Nanobody design against a bacterial VOC family protein

Target, a VOC family protein from bacteria: MHDRMEQIIGDYRGFFAAQLEDLWDAGFGISPMPVSHLAYRTATWEEYLKTRTALEALAVANVENVWRGRPISKILLKEPLKLDADHETSLIELIPPVHLFDYPMGLEHVGFVVGKGFADFCDIHKHLFSYAQDMGPHCQPHLVVFRSGYTVKFYERSLHDVVVREGRTFDGFYHAPWQEAV

Starting nanobody, numbered sequentially along the chain: QVQLVESGGGVVQPGRSLRLSCAASGSTFNIFIMGWYRQAPGKQRELVASIYVGNGRTNYADSVKGRFTISRDNSKNTMYLQMNSLKPEDTAVYYCYALRRSIDPRGDLEFYGYWGQGTQVTVSS

Predicted structure:
């Protein structure tokens, strides 16, 4: 499992450690927090398809949804990835082009779960966030954008929980219908 | 429960200084971050400065950087706001705020906010 995951997404433990260091450098003094997911960006549609196939071989489910003109995978792994002594995650968000900013490709962000009191947590940290997203009533993360172009996101609830609250289930592999842009 | 008691507000001339204090009592063990907010007449409450309890890291609103300093005395569970070079636009009710972090039996994080009653700061000639 571990060696196969490193072959697909690279050194995810090193990536996670760098994300924590970037948060510290940005002024955050938080640790530990539950992890919602790791996000992996592919440079091409062909890479997306190959990466999706490879990840699904290690997964129990994938729930794709169309967001801003392309599918985005939420892949639930058979076993949690150990990120460090205090953190793990079972969810990979796989993101194909078109990317809305000049993001790094590959592993790009961690999603942390704040839980109850999310509004209060975000308000006392408001000067540290770059901006907030509104991706629906159950998904309004706040993010930090680092000088390197990497990001970290903070969620009230995990993306797994968001998918379930939006009426989907992680009980199989569901690829969204996708139409080529003309 | 956390109780917060502010002190140190008052009326001062522009250019002068004030030091606000906030004493925390009760279940202070789990306080994660503390801050000072202010609310001027006709405006929304705004975050002025914050300080992490565990490591002492601080953050400031742009409008007060270089003039205000937040600090904390861990031995007294007391937070301070040193306000230098006060301007009429600093006139507001200043509120102490504490955010407590707890972990429920399932391991899920919970955050609870607590407010002081506020102390008036008036900067006028």
């Amino acid at each position: 499992m571990h060696d196969r995951m490193e072959q697909i997404i690279g050194d995810y433990r090193g990536f996670f450690a760098a994300q924590l260091e970037d948060l510290w450098d940005a002024g955050f003094g938080i640790s530990p927090m539950p992890v919602s997911h790791l996000a992996y960006r592919t440079a091409t549609w062909e890479e997306y398809l190959k990466t999706r196939t490879a990840l699904e071989a290690l997964a129990v489910a994938n729930v794709e949804n169309v967001w801003r003109g392309r599918p985005i995978s939420k892949i639930l792994l058979k076993e949690p990835l150990k990120l460090d002594a205090d953190h793990e995650t079972s969810l990979i968000e796989l993101i194909p082009p078109v990317h809305l900013f000049d993001y790094p490709m590959g592993l790009e962000h961690v999603g942390f779960v704040v839980g109850k009191g999310f509004a209060d947590f975000c308000d006392i940290h408001k000067h540290l966030f770059s901006y907030a997203q509104d991706m629906g009533p159950h998904c309004q993360p706040h993010l930090v954008v680092f000088r390197s172009g990497y990001t970290v996101k903070f969620y009230e609830r995990s993306l797994h929980d968001v998918v379930v609250r939006e009426g989907r289930t992680f009980d199989g592999f569901y690829h969204a219908p996708w139409q080529e842009a003309v | 429960q956390v109780q917060l008691v502010e002190s140190g507000g008052g009326v001062v001339q522009p250019g002068r200084s004030l030091r606000l204090s906030c004493a925390a009592s009760g279940s202070t063990f789990n306080i994660f971050i503390m801050g000072w907010y202010r609310q001027a007449p006709g405006k929304q409450r705004e975050l002025v400065a914050s300080i992490y309890v565990g490591n002492g890291r601080t953050n400031y609103a742009d409008s007060v950087k270089g003039r205000f300093t937040i600090s904390r005395d861990n031995s007294k569970n007391t937070m301070y706001l040193q306000m230098n070079s006060l301007k009429p636009e600093d006139t507001a009710v200043y509120y102490c705020y504490a955010l407590r972090r707890s972990i429920d039996p399932r391991g899920d994080l919970e955050f609870y906010g607590y407010w002081g009653q506020g102390t008036q700061v008036t900067v006028s000639s």

All structures and outcomes here come from computational prediction, and none has been checked by experiment.

Variant 1. Asn55Pro and Asn59Asp are made together in the nanobody's CDR2, where Asn55 rests against target Trp24 and Asn59 against target Leu128. Predicted binding is greatly reduced from that of the starting design, which remains the incumbent. No reliable pose emerges. Proline may constrain the loop, and aspartate may bring an unwelcome charge next to a leucine, but the two effects cannot be separated.

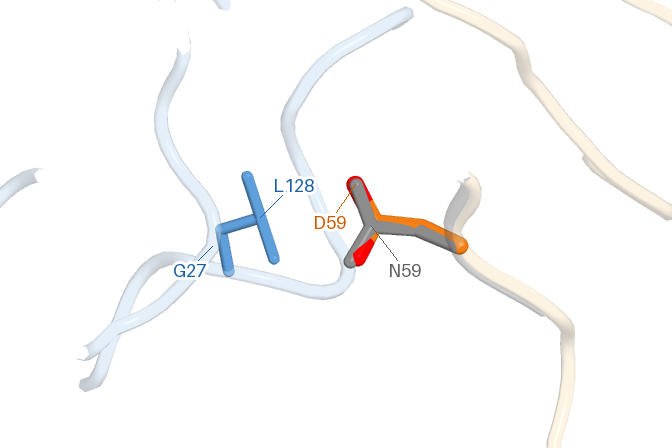
Asn59Asp overlaid on the incumbent's pose near target Gly27 and Leu128, with the old side chain gray, the new one orange and target residues blue. Only one of the repeated predictions is pictured each time, with dashes for its possible hydrogen bonds; a bond that most other predictions lack is treated as absent in the text.

Variant 2. Arg101Leu changes a CDR3 arginine that hydrogen-bonds to the backbone of target Pro32. The result is a large predicted loss, and the complex cannot be placed with confidence. Leucine has no side-chain donor, which suggests that this position needs a polar group able to reach the target backbone.

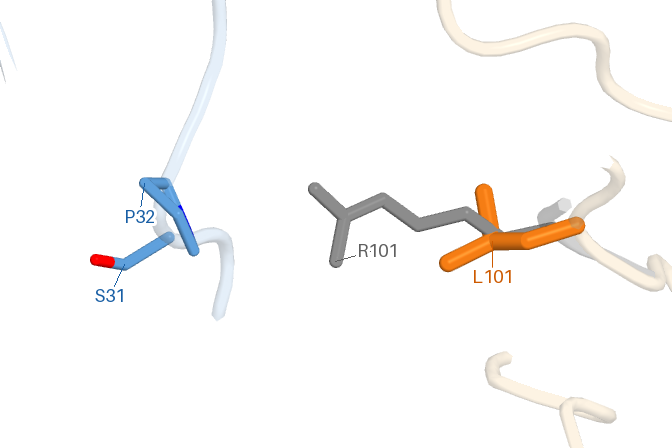
Arg101Leu overlaid on the incumbent's pose, with target Ser31 and Pro32.

Variant 3. Tyr112Asn replaces a CDR3 ring that lies against target Lys116. The variant outperforms the incumbent in silico and takes its place. Asn112 makes no lasting contact with the target, while binder Asn55, over in CDR2, gains a hydrogen bond to the backbone of target Gly29. The ring is evidently dispensable. Removing it may let the nanobody settle differently, although the local contacts do not explain the gain.

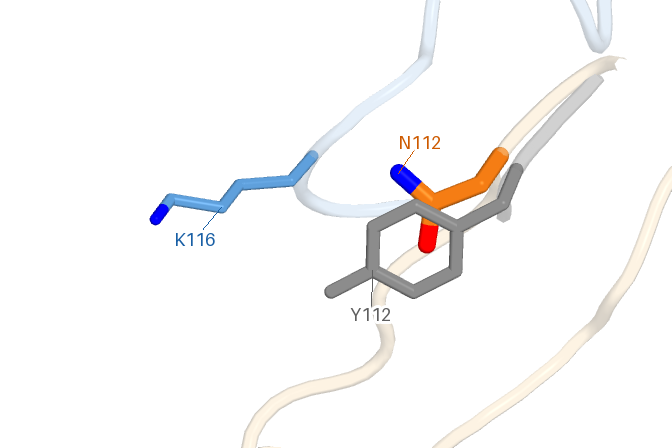
Tyr112Asn beside target Lys116.

Variant 4. Met34Tyr in CDR1 is paired with Tyr52Asn in CDR2. Binder Met34 only grazes target Ile124. Binder Tyr52 packs against target Phe28, Gly29 and Ile30, and hydrogen-bonds to target His125 and the Gly29 backbone. The pair underperforms badly in silico and yields no dependable pose. Asparagine is probably too short to bridge the target's loop and helix as tyrosine does, though a bulky ring at binder position 34 could also disturb the nanobody's core.

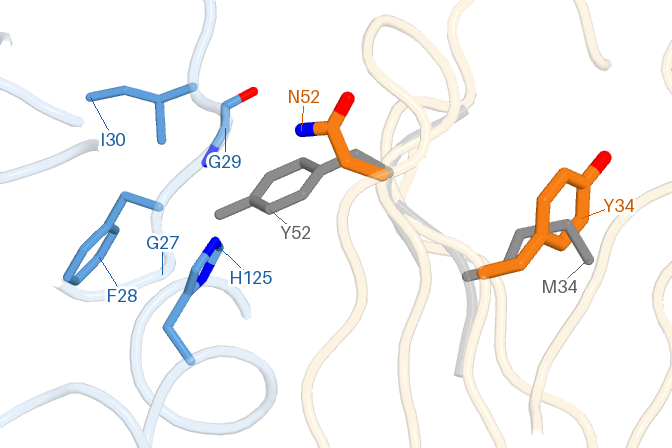
Tyr52Asn and Met34Tyr overlaid on the incumbent's pose, with target Gly27 through Ile30 and His125.

Variant 5. Tyr52Phe removes only the hydroxyl from the binder residue that hydrogen-bonds to target Gly29 and His125. Predicted binding is sharply reduced, and the pose becomes uncertain. Because the ring is still available for packing, this comparison points to the hydroxyl and its hydrogen bonding as a key part of what tyrosine supplies.

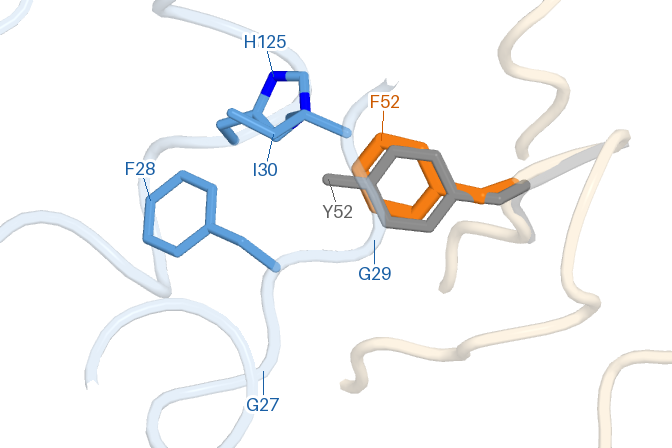
Tyr52Phe overlaid on the incumbent's pose, with target Gly27 through Ile30 and His125.

Variant 6. Tyr52Trp puts a larger aromatic group in the same spot, between target His125 and the loop from Phe28 to Ile30. A large predicted loss follows, with no trustworthy pose. Tryptophan can donate a hydrogen bond, but from a different place on a wider ring. All three replacements at this position are consistent with a site that needs a hydroxyl held at tyrosine's reach.

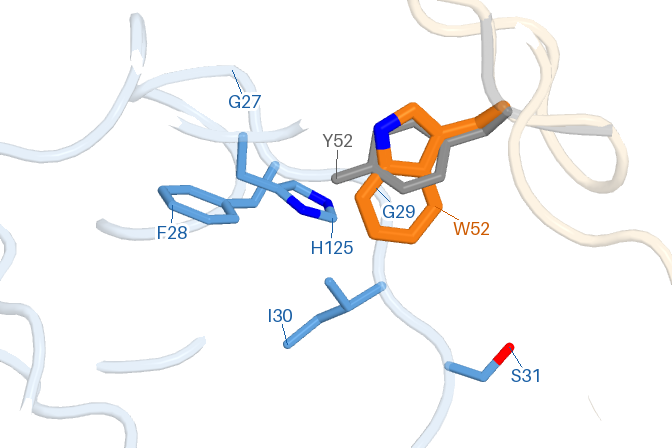
Tyr52Trp overlaid on the incumbent's pose, with target Gly27 through Ser31 and His125.

Variant 7. Arg57Ile and Arg101Ile exchange two binder arginines for a branched hydrophobic residue. Arg57, in CDR2, lies along target Trp24 and Gly27 and hydrogen-bonds to the Trp24 backbone, while Arg101 bonds to the backbone of target Pro32. Predicted binding is much reduced, and no convincing complex forms. Isoleucine can supply neither side-chain bond. Since losing Arg101 alone is already costly in variant 2, this result does not establish how much Arg57 matters.

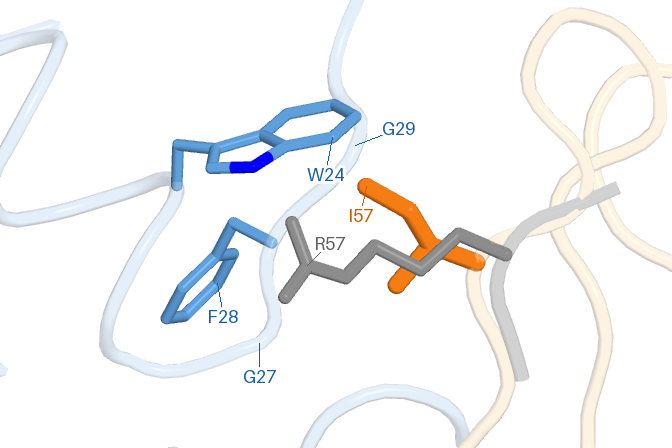
Arg57Ile overlaid on the incumbent's pose, with target Trp24, Gly27, Phe28 and Gly29.

Variant 8. Ile33Phe in CDR1 accompanies Phe111Asn in CDR3. Binder Ile33 touches target Ile124. Binder Phe111 sits among target Met33, Val114, Gly117 and Phe121, and its backbone hydrogen-bonds to that of target Lys116. In silico, the variant falls far below the incumbent, and its pose is unresolved. A small polar amide is probably a poor filling for this mostly hydrophobic patch, and the new ring at binder position 33 may crowd target Ile124. Either could account for the loss.

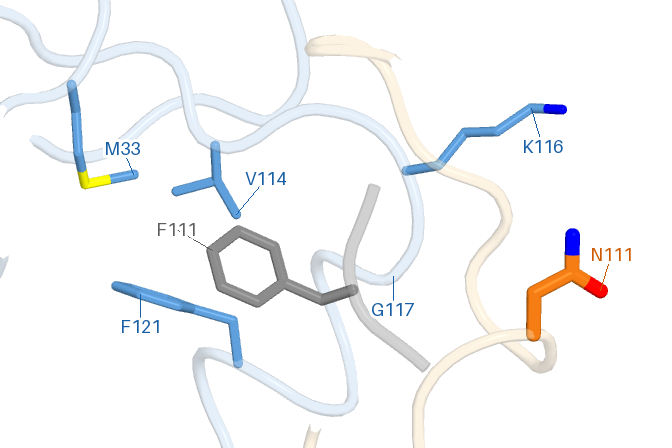
Phe111Asn overlaid on the incumbent's pose, with target Met33, Val114, Lys116, Gly117 and Phe121.

Variant 9. Arg100Glu and Ile103Arg alter two CDR3 residues, neither of which holds a persistent contact with the target. The outcome is a large predicted loss, without a credible pose. Direct contacts offer no explanation. One possibility is that rearranging the charges reshapes the loop that presents binder Arg101, Leu109 and Phe111.

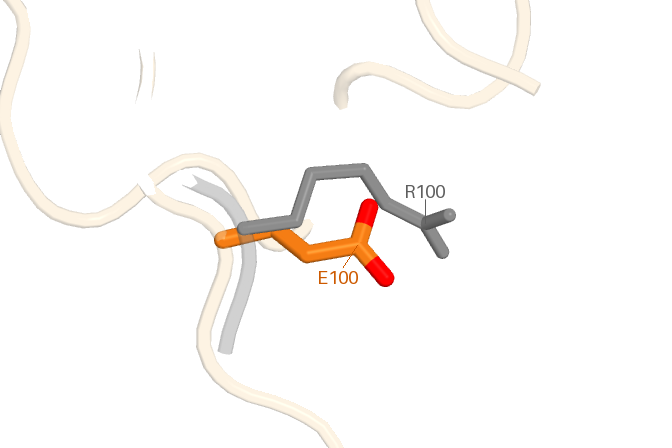
Arg100Glu, with no target residue near enough to be drawn.

Variant 10. Leu109Glu places a charge in CDR3, where leucine packs against target Met33 and Pro34 and shares a backbone-to-backbone hydrogen bond with target Lys116. Predicted binding is strongly reduced. Glu109 keeps the backbone bond and the Pro34 contact but no longer packs on Met33. Further away, binder Phe32 loses its contact with target Ile30, and binder Asn55 loses its bond to target Gly29. A carboxylate probably suits this nonpolar surface poorly, and the mismatch seems to spread across the interface.

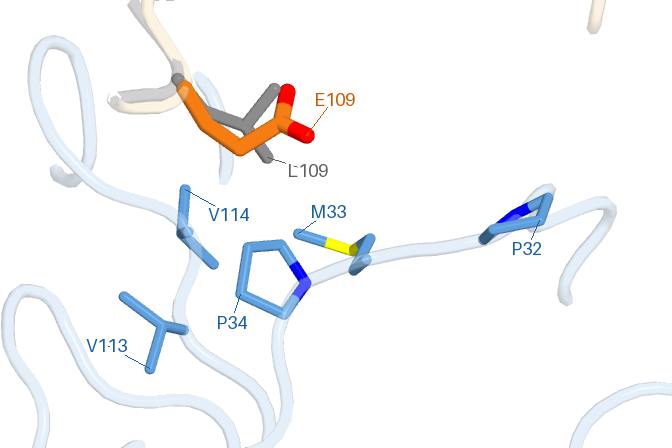
Leu109Glu with target Pro32, Met33, Pro34, Val113 and Val114.

Variant 11. Tyr97Gln replaces a ring at the base of CDR3 that leans on target Ile124. This mutation underperforms by a wide margin in silico, leaving the binding mode undefined. Several binder side chains gather around Ile124, and a flexible, polar glutamine likely covers it less well than a broad aromatic face does.

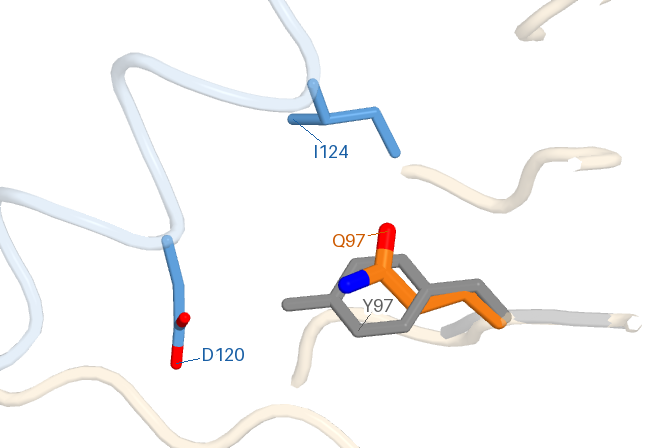
Tyr97Gln overlaid on the incumbent's pose, with target Asp120 and Ile124.

Variant 12. Asn55Asp is combined with Phe111Gly. In the incumbent, Asn55 hydrogen-bonds to the backbone of target Gly29, and Phe111 fills the patch formed by target Met33, Val114, Gly117 and Phe121. The predicted loss is large, and no pose is well supported. Aspartate lacks the amide donor of asparagine, while glycine removes the ring and makes CDR3 more flexible. Both variants lacking Phe111 fare poorly, which suggests that its packing matters, but each carries a second mutation.

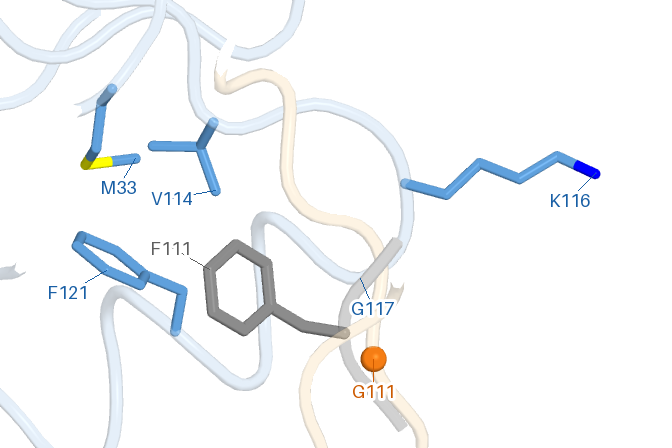
Phe111Gly overlaid on the incumbent's pose, with target Met33, Val114, Lys116, Gly117 and Phe121.

Variant 13. Asn59Leu changes a CDR2 residue that, in the incumbent, both touches target Leu128 and hydrogen-bonds to the backbone of target Gly27. Predicted binding is heavily reduced, and the nanobody's placement is unreliable. Leucine might seem a natural partner for another leucine, but it gives up the amide. The aspartate of variant 1 also lacks a side-chain donor, so both results fit a preference for a neutral residue that can donate a hydrogen bond.

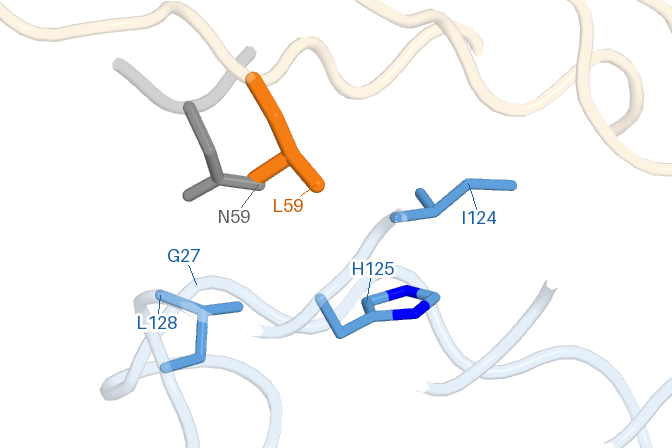
Asn59Leu with target Gly27, Ile124, His125 and Leu128.

Variant 14. Ile33Thr shrinks the CDR1 side chain that meets target Ile124, and Arg100Glu reverses the charge of a CDR3 residue with no regular target contact. Together they bring a large predicted loss and no settled pose. Threonine keeps the branching of isoleucine but offers less nonpolar surface, which may weaken the packing. However, Arg100Glu also appears in variant 9, so the cause could lie with either mutation.

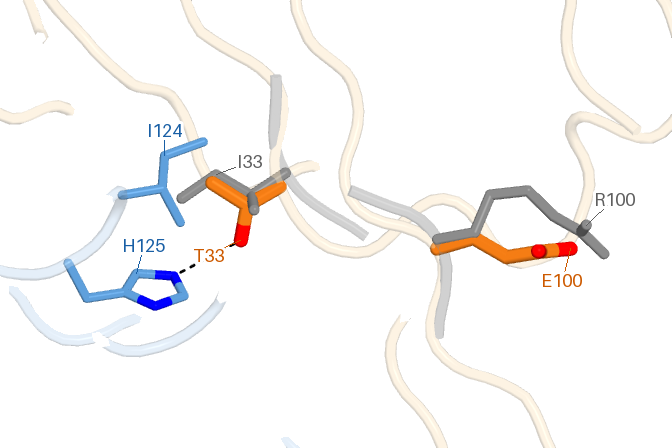
Ile33Thr and Arg100Glu, with target Ile124 and His125.

Variant 15. Phe32Tyr adds a hydroxyl to a CDR1 ring that packs against target Ile30 and Phe121, and Asn55Ser shortens the CDR2 residue that bonds to the backbone of target Gly29. Predicted binding is improved, and this variant becomes the incumbent. Tyr32 forms a hydrogen bond to the backbone of target Ser31 in place of the old packing, while Ser55 gives up the Gly29 bond and rests on target Trp24. The new bond may anchor the target loop, and a compact serine may fit well beside the tryptophan, but neither mutation is tested alone.

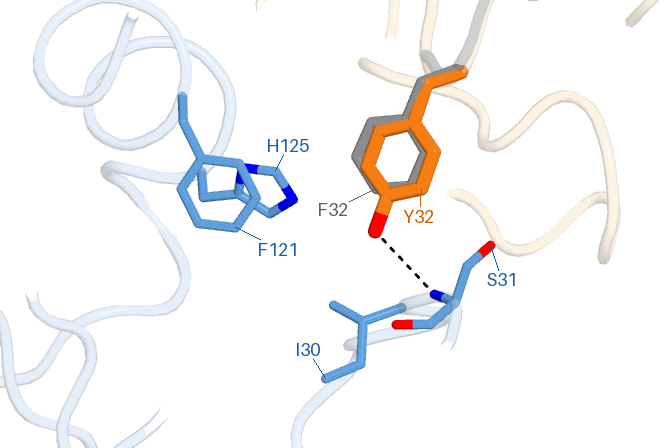
Phe32Tyr with target Ile30, Ser31, Phe121 and His125.

The best design overall is variant 15, which carries Phe32Tyr, Asn55Ser and Tyr112Asn. It outperforms the starting nanobody in silico, and its interface is predicted with confidence.

Final nanobody: QVQLVESGGGVVQPGRSLRLSCAASGSTFNIYIMGWYRQAPGKQRELVASIYVGSGRTNYADSVKGRFTISRDNSKNTMYLQMNSLKPEDTAVYYCYALRRSIDPRGDLEFNGYWGQGTQVTVSS

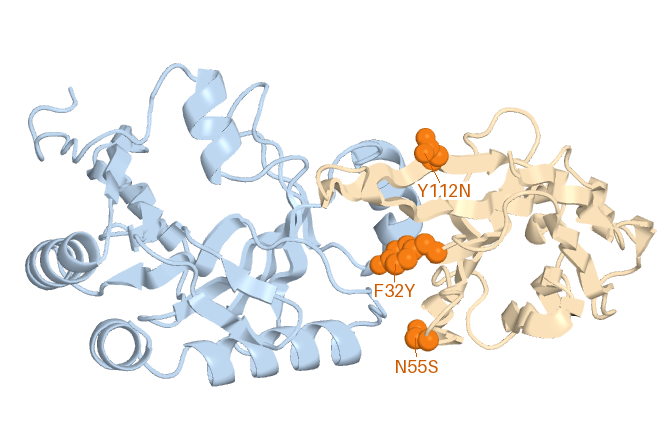
The whole final complex, with the target pale blue, the binder pale orange and the side chains that differ from the start shown as orange spheres.

Along the target stretch from Trp24 to Pro32, the predictions favor polar side chains that reach the backbone. The clearest cases are binder Tyr52, whose hydroxyl appears to link target Gly29 and His125, binder Arg101 at target Pro32, and binder Asn59 at target Gly27. Binder Arg57 and Tyr32 follow the same pattern at target Trp24 and Ser31, although their individual contributions are not isolated.

Elsewhere, the predictions favor nonpolar packing. Target Ile124 is covered by binder Tyr97 together with Ile33 and the framework residues Tyr37, Leu47 and Ser50. Target Met33 and Pro34 suit a leucine at binder position 109, and the patch around target Val114 and Phe121 probably needs a ring such as binder Phe111. Binder position 112 does better in silico with asparagine than with tyrosine, and position 55 accommodates serine, at least alongside Tyr32. The changes to avoid, on this computed evidence, are replacing the hydrogen-bonding side chains at binder positions 52, 59 and 101, putting an acid at 109 or a small polar group in place of the rings at 97 and probably 111, and assuming that CDR3 residues without target contacts can be changed freely.